# Minibinder design against a Mycetocola DUF222 domain-containing protein

The target was a DUF222 domain-containing protein from Mycetocola.

Target sequence: MTSHLANCFDTLSDCIARGDELFAIRLISEIFDAAVAEAECSQVTSLRTAPVLAGDSRWDTLSTSAVRLAYETRGKTPPPWTEREPSPTPVYLRADRDLTEIYRERIRERTPLSLAEQNVWYELSDLATA

Starting binder: MEVIEQTDRYLILRVPEGPGRVAIQAYLFKDGEFKLILSVEADADFAPDVRMAIDHARAYAEDQADKLDAQ

Computed backbone of the complex, before any changes:
């Protein structure tokens, strides 16, 4: 049985392969929502099967960070498969070429500590749907 | 088109860019008129993306207006 979370990761990989970056950002939000649903499950999180990651360092950083954030918002320990070394370069939801320095400064002020420790920069409301 | 925010120093607009897309644009008041200084494309159907684009445009407009005031 393939979980909704795993399906979101597969869809993200397809989006990345076709270069649809705006839709890929939307998938990060969907991954967050799916991970919240899993974190609310009574099952032990350490037993969950890791999804197939895209193999793209930026998007794998973003997708796994969203899962970790989701678990943390529910007071749960994130699955071990989400563990990564901090990114060697800053990772934002939008590509660096689309950002201004003042906006980077504003994002840094609002980014949760757990993301910042991984050199990942976005806030929870960036993933919240209306 | 929709006016998101207007002050005496800057203007933020939401401009349709075809199906499912909007441009969030920042204008700076300079030399007696509002001049375009930033345009950010967003997925009109994904509210967080539109909010991010608006936050970006506002932050940039405020910064540019502050720098202009300091001259």
């Amino acid at each position: 049985m393939t979980s909704h979370l795993a399906n979101c990761f597969d869809t993200l990989s397809d989006c990345i392969a076709r270069g649809d970056e705006l839709f890929a950002i939307r998938l990060i939000s969907e991954i967050f929502d799916a991970a919240v649903a899993e974190a609310e499950c009574s099952q032990v999180t350490s037993l969950r099967t890791a999804p197939v990651l895209a193999g793209d360092s930026r998007w794998d950083t973003l997708s796994t960070s969203a899962v970790r954030l989701a678990y943390e918002t529910r007071g749960k320990t994130p699955p071990p498969w989400t563990e990564r070394e901090p990114s060697p370069t800053p990772v934002y939801l939008r590509a660096d070429r689309d950002l201004t320095e003042i906006y980077r400064e504003r994002i840094r002020e609002r980014t949760p500590l757990s993301l910042a420790e991984q050199n990942v920069w976005y806030e929870l409301s960036d993933l919240a749907t209306a | 088109m929709e006016v998101i925010e207007q002050t005496d120093r800057y203007l933020i607009l939401r401009v349709p860019e075809g199906p499912g897309r909007v441009a969030i644009q920042a204008y700076l008041f300079k030399d007696g008129e509002f001049k375009l200084i930033l345009s950010v494309e967003a997925d009109a159907d994904f509210a967080p993306d539109v909010r991010m684009a608006i936050d970006h445009a506002r932050a940039y407009a405020e910064d540019q207006a502050d720098k202009l005031d300091a001259q």

All structures and binding outcomes here are predictions from modelled interfaces, not measurements.

## The fourth strand and the following loop

Step 1 swapped A42L in the binder's fourth strand, and the modelled interaction got weaker. The alanine had grazed target R94, while the leucine only brushed target L22. Binder D45 and M52 picked up contacts, but R21 and E41 came off target L22, and E41 lost its backbone hydrogen bond to target R94. The extra bulk may have displaced the strand.

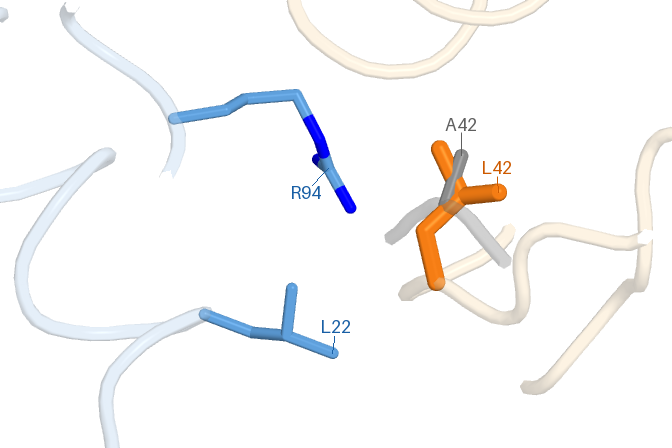
A42L beside target L22 and R94, with the old side chain gray, the new one orange and target residues blue. Only one of the repeated predictions is pictured each time, with dashes for its possible hydrogen bonds; some don't hold up in repeat predictions, and the text doesn't count them.

Step 2, F46L in the following loop, was expected to reduce affinity. The phenylalanine had rested against target R26 and S29. Leucine kept R26 but traded S29 for L22 and F23, while binder R21 and E41 lost their packing on target L22. Binder D55 also came close to the like-charged target D126, suggesting a less favorable seating.

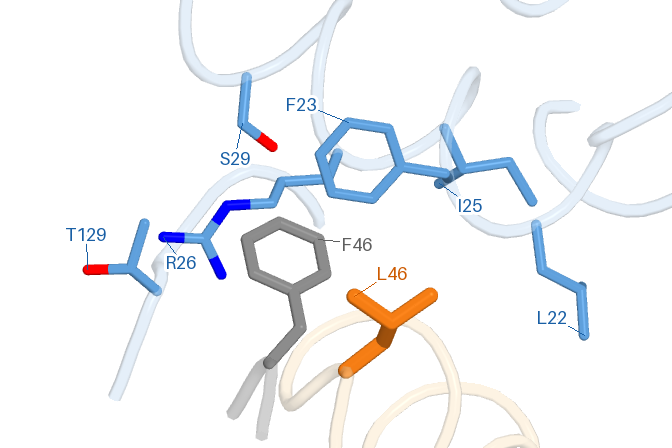
F46L with target L22, F23, R26 and S29.

## The binder helix at positions 52 and 59

In step 3, M52R made computed binding go down sharply. The methionine had lain against target L93 and D126, and the arginine variant could not be placed reliably. Although D126 offered an opposite charge, the spot beside L93 probably suited a nonpolar chain.

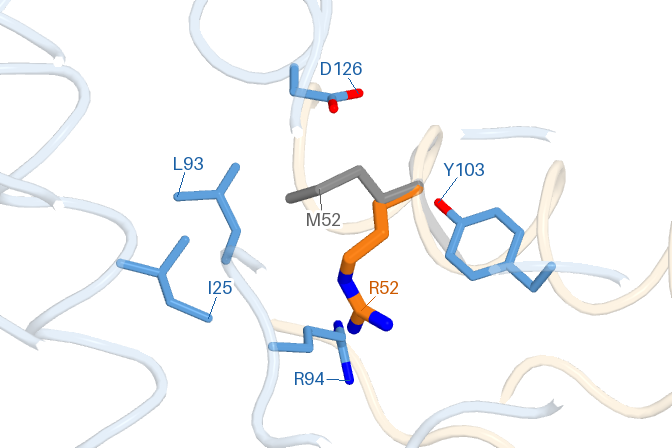
M52R, overlaid on the earlier pose, with target L93, R94 and D126.

Step 4 tried A59E, giving what was expected to be a much weaker binder. The alanine had sat against target R106. Glutamate might seem a natural partner for arginine, but no dependable pose emerged, so contacts could not explain the loss.

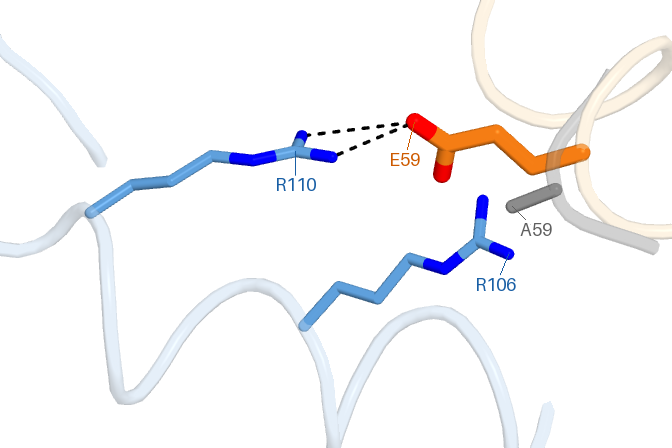
A59E near target R106 and R110.

With M52K in step 5, the modelled interaction became far weaker, and the binder's placement was uncertain. Lysine, like arginine, brought a positive charge to methionine's site by target L93 and D126. Partly burying that charge may have cost more than pairing with D126 could repay.

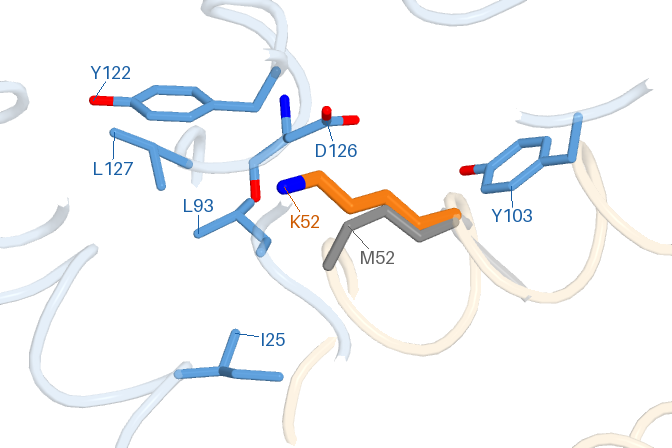
M52K superimposed on the earlier pose, near target I25, L93 and D126.

## Strand, loop and helix in combination

Step 6 combined V40Y, E41Y and F46T, and computed binding dropped steeply. Binder V40 had only skimmed target R94, but E41 had met target L22 and R94, and F46 had covered target R26 and S29. The variant had no trustworthy pose, and no single swap could be blamed.

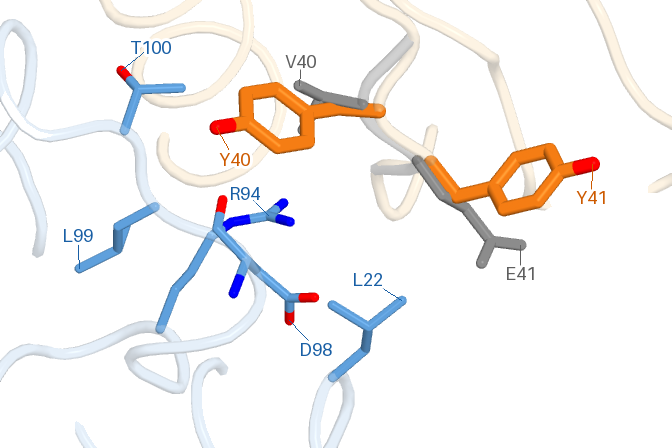
V40Y and E41Y, overlaid on the earlier pose, with target L22, R94 and D98.

V40L, D45L and F46Y, made together in step 7, were expected to reduce affinity. Binder V40 and D45 had been marginal contacts for target R94 and R26, respectively. Tyrosine added a polar hydroxyl to the ring at 46, but with the pose unresolved, its effect could not be separated from that of the leucines.

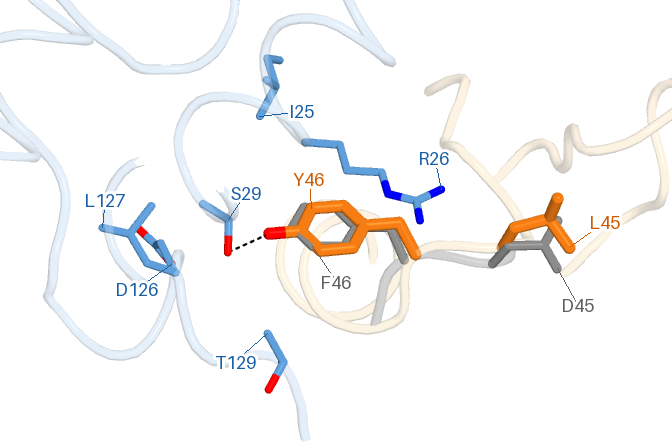
D45L and F46Y near target I25, R26 and S29.

Step 8 brought in L38S, D49N and D63F, and the modelled interaction weakened greatly. Binder L38 had lightly touched target T100, D49 had formed a salt bridge with target R94, and D63 had leaned on target I102. Asparagine removed the charge behind that bridge, a plausible cost, though the swaps came together and yielded no reliable pose.

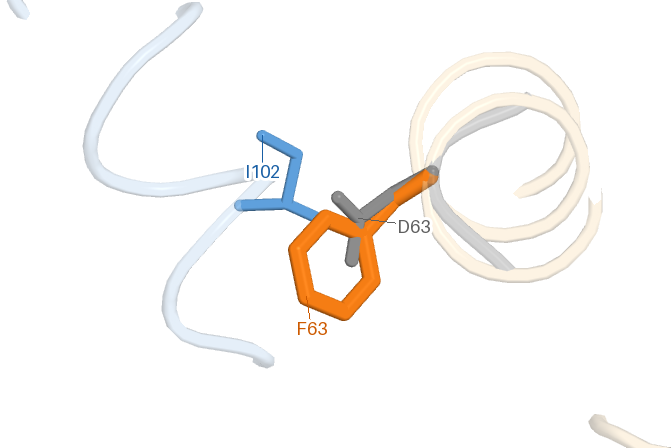
D63F, superimposed on the earlier pose, beside target I102.

## Position 56 and the target loop around T100

Step 9, H56W, was expected to give a far weaker binder. The histidine had nestled against target L99, T100 and Y103 and hydrogen-bonded to T100. The tryptophan variant found no convincing placement, and its larger ring may not have fitted this partly polar site.

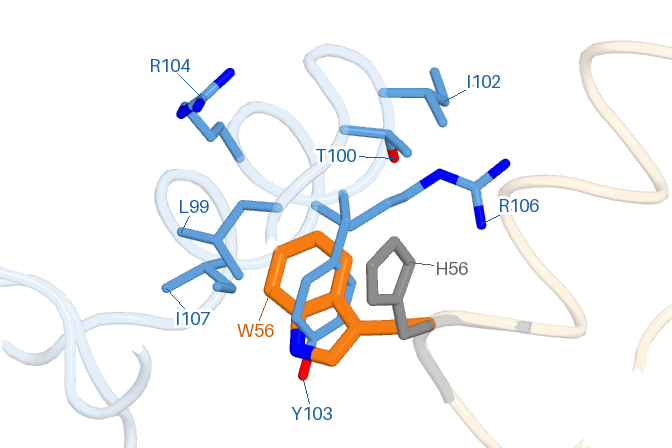
H56W, overlaid on the earlier pose, among target L99, T100 and Y103.

Computed binding also fell heavily with H56F in step 10, again without a dependable pose. Phenylalanine is closer to histidine in size but cannot make its hydrogen bond to target T100. This suggested that the site needed polar atoms, and that an aromatic ring was not enough.

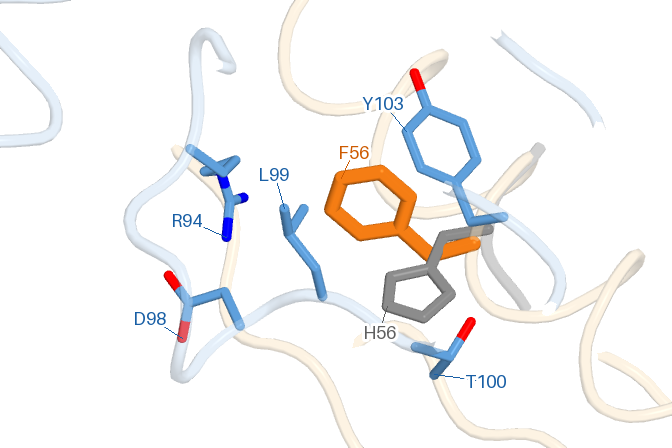
H56F with target L99, T100 and Y103.

## The contacts near target L22 and R26

Step 11 made E41Y alone, and the modelled interaction stayed about the same. Tyrosine kept the backbone hydrogen bond to target R94, which does not require a particular side chain. Packing on target L22 disappeared at both binder positions 41 and 21, apparently at little cost. The starting design remained the running best.

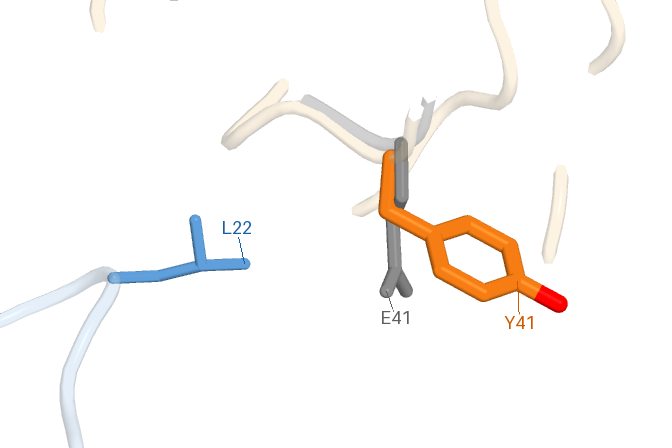
E41Y beside target L22.

F46M in step 12 left computed binding essentially unchanged and was not kept. Methionine held on to target R26 and exchanged S29 for I25. Binder P48 shifted from target A128 to D126, and M52 reached target R94. A long, flexible nonpolar chain seemed able to replace the ring where the shorter, branched leucine had not.

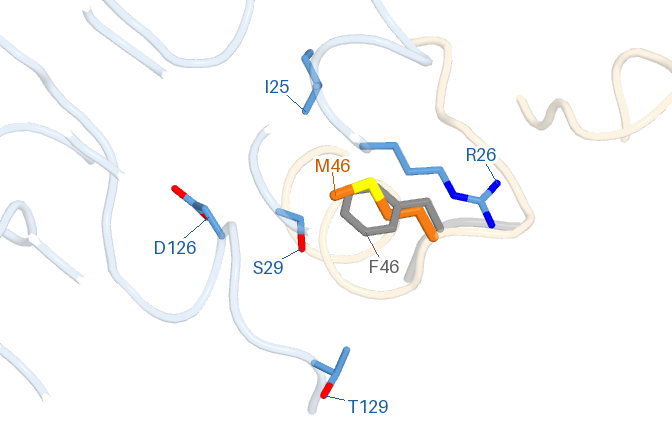
F46M with target I25, R26 and S29.

## Along the helix face

Step 13 swapped P48A near the start of the binder helix, and the modelled interaction got stronger. Proline had rested on target A128 and T129, whereas alanine sat against D126. Binder R51 gained a salt bridge with target D126, plus packing and further hydrogen bonding with S125. Removing the rigid ring may have let the helix settle closer. This design became the running best.

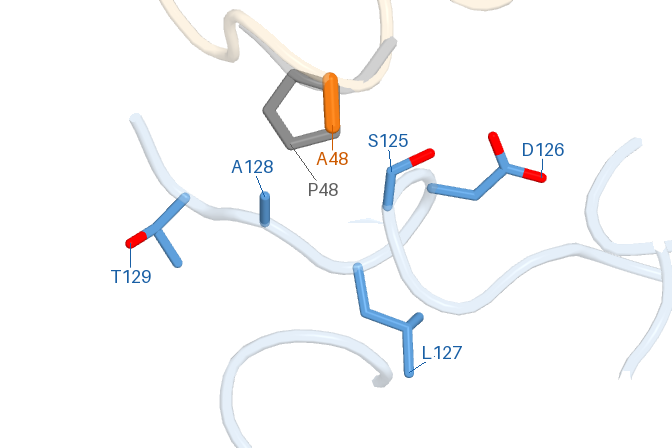
P48A with target S125, D126, A128 and T129.

Step 14, H56N, was expected to enhance affinity and was carried forward. Asparagine preserved histidine's packing on target L99 and Y103 and its hydrogen bonds to T100, including to the backbone, and added one to the backbone of target D98. Binder L38, V40 and M52 gained packing on target T100, D98 and R94, respectively. Some contacts went, including binder D43's salt bridge with target R26. A compact amide probably matched this loop's backbone better than any ring tried.

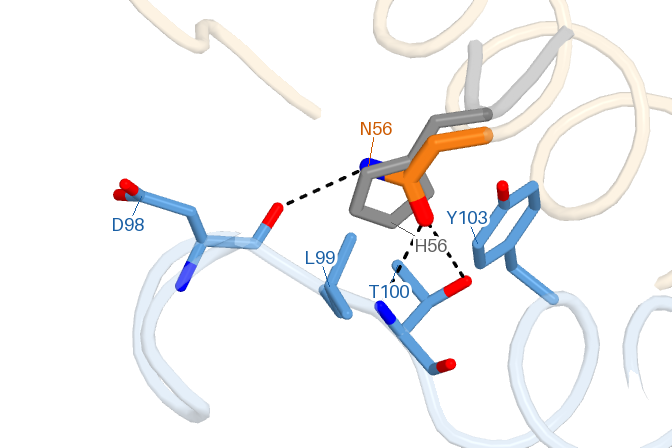
H56N among target D98, L99, T100 and Y103.

In step 15, D43A, Y60R and D63Q sent computed binding far below that of the running best. Binder D43 had been only a glancing neighbor of target L22 and R26, but Y60 had covered target T100 and I102, and D63 had also met I102. Replacing a ring with a charge beside isoleucine could have been costly, though the grouped swaps and uncertain pose left the cause open.

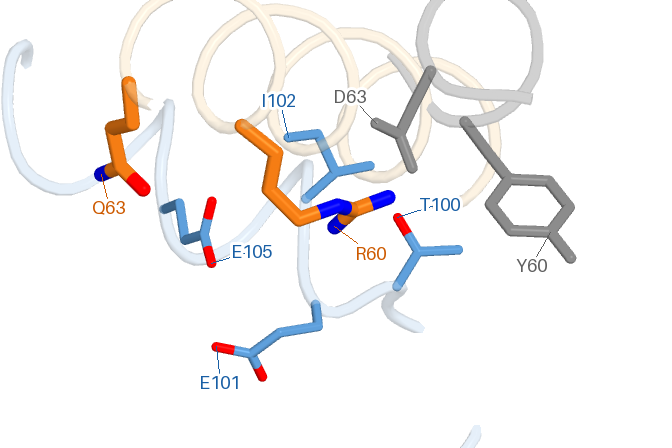
Y60R and D63Q, overlaid on the earlier pose, near target T100 and I102.

Step 16 joined F46M, D49Q and R51F, and the result was expected to be a much weaker binder. It could not be placed with confidence. Glutamine removed the charge that paired with target R94, and phenylalanine could not supply binder R51's hydrogen bond to the target S125 backbone. Since F46M had been neutral in the starting design, these polar losses were the likelier causes.

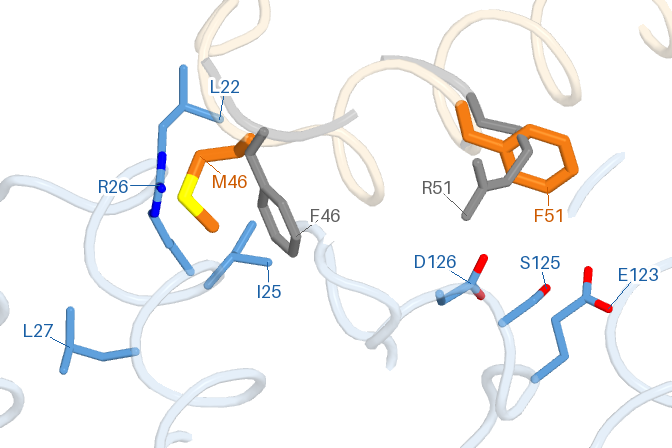
F46M and R51F, superimposed on the earlier pose, with target I25, R26, S125 and D126.

Step 17 introduced A47P, R51K and A59V, and computed binding went up. Binder position 47 had no lasting target contact before or after. Lysine at 51 replaced the hydrogen bond to the target S125 backbone with a salt bridge to target E123. Valine at 59 kept alanine's contact with target R106 and extended to I102, a natural nonpolar partner. Binder E62 lost its salt bridge with target R106, and D55 came off target Y103. All three swaps entered the running best, with their individual contributions unknown.

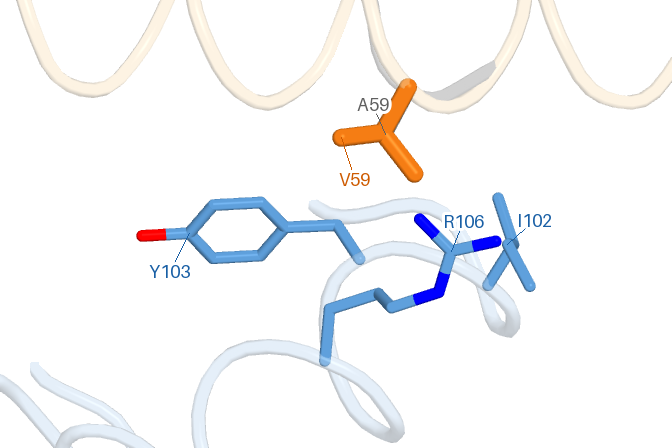
A59V with target I102, Y103 and R106.

Step 18, V59L, left the modelled interaction about as strong as before and was not adopted. Leucine added target Y103 to valine's contacts with I102 and R106. Binder M52 also reached target Y103, and D43 regained its salt bridge with target R26, but K51 lost its bridge to target E123. These changes may have offset each other.

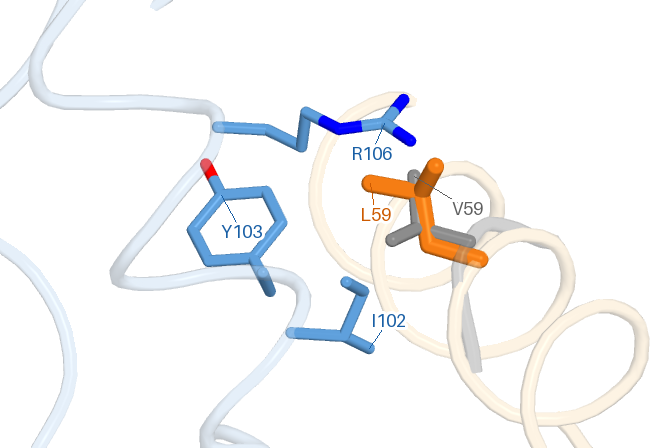
V59L against target I102, Y103 and R106.

## The resulting interface

The best design overall came from step 17 and carried A47P, P48A, R51K, H56N and A59V. It had a confidently modelled interface and was expected to be a far stronger binder than the starting design.

Final binder: MEVIEQTDRYLILRVPEGPGRVAIQAYLFKDGEFKLILSVEADADFPADVKMAIDNARVYAEDQADKLDAQ

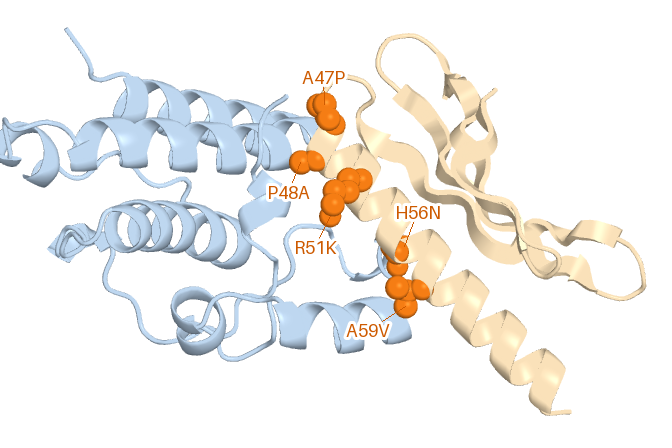
The whole final complex, with the target pale blue, the binder pale orange and side chains that differ from the start as orange spheres.

## What the target wants from a binder

The predictions favored a binder helix that mixed nonpolar packing with well-placed polar groups. Position 56 did best with a compact hydrogen-bonding side chain, asparagine, facing target D98 and T100. Methionine suited position 52 beside target L93, and alanine outperformed proline at 48 near target D126. Valine or leucine served equally at 59 against target I102 and R106. In the binder loop, position 46 favored phenylalanine or methionine by target I25 and R26.

The best model also paired binder D49 with target R94, paired K51 with target E123, and laid Y60 over target T100 and I102. The case for an acid, a base and a ring at those positions was less direct, since they were changed only in combinations. The strand bonded to target R94 through its backbone at 41, where tyrosine was tolerated.

The predictions argued against tryptophan or phenylalanine at binder position 56, a positive charge at 52, glutamate at 59, and leucine at 42 or 46. An opposite charge nearby on the target was not, by itself, a good reason to put a charged residue into a packing site.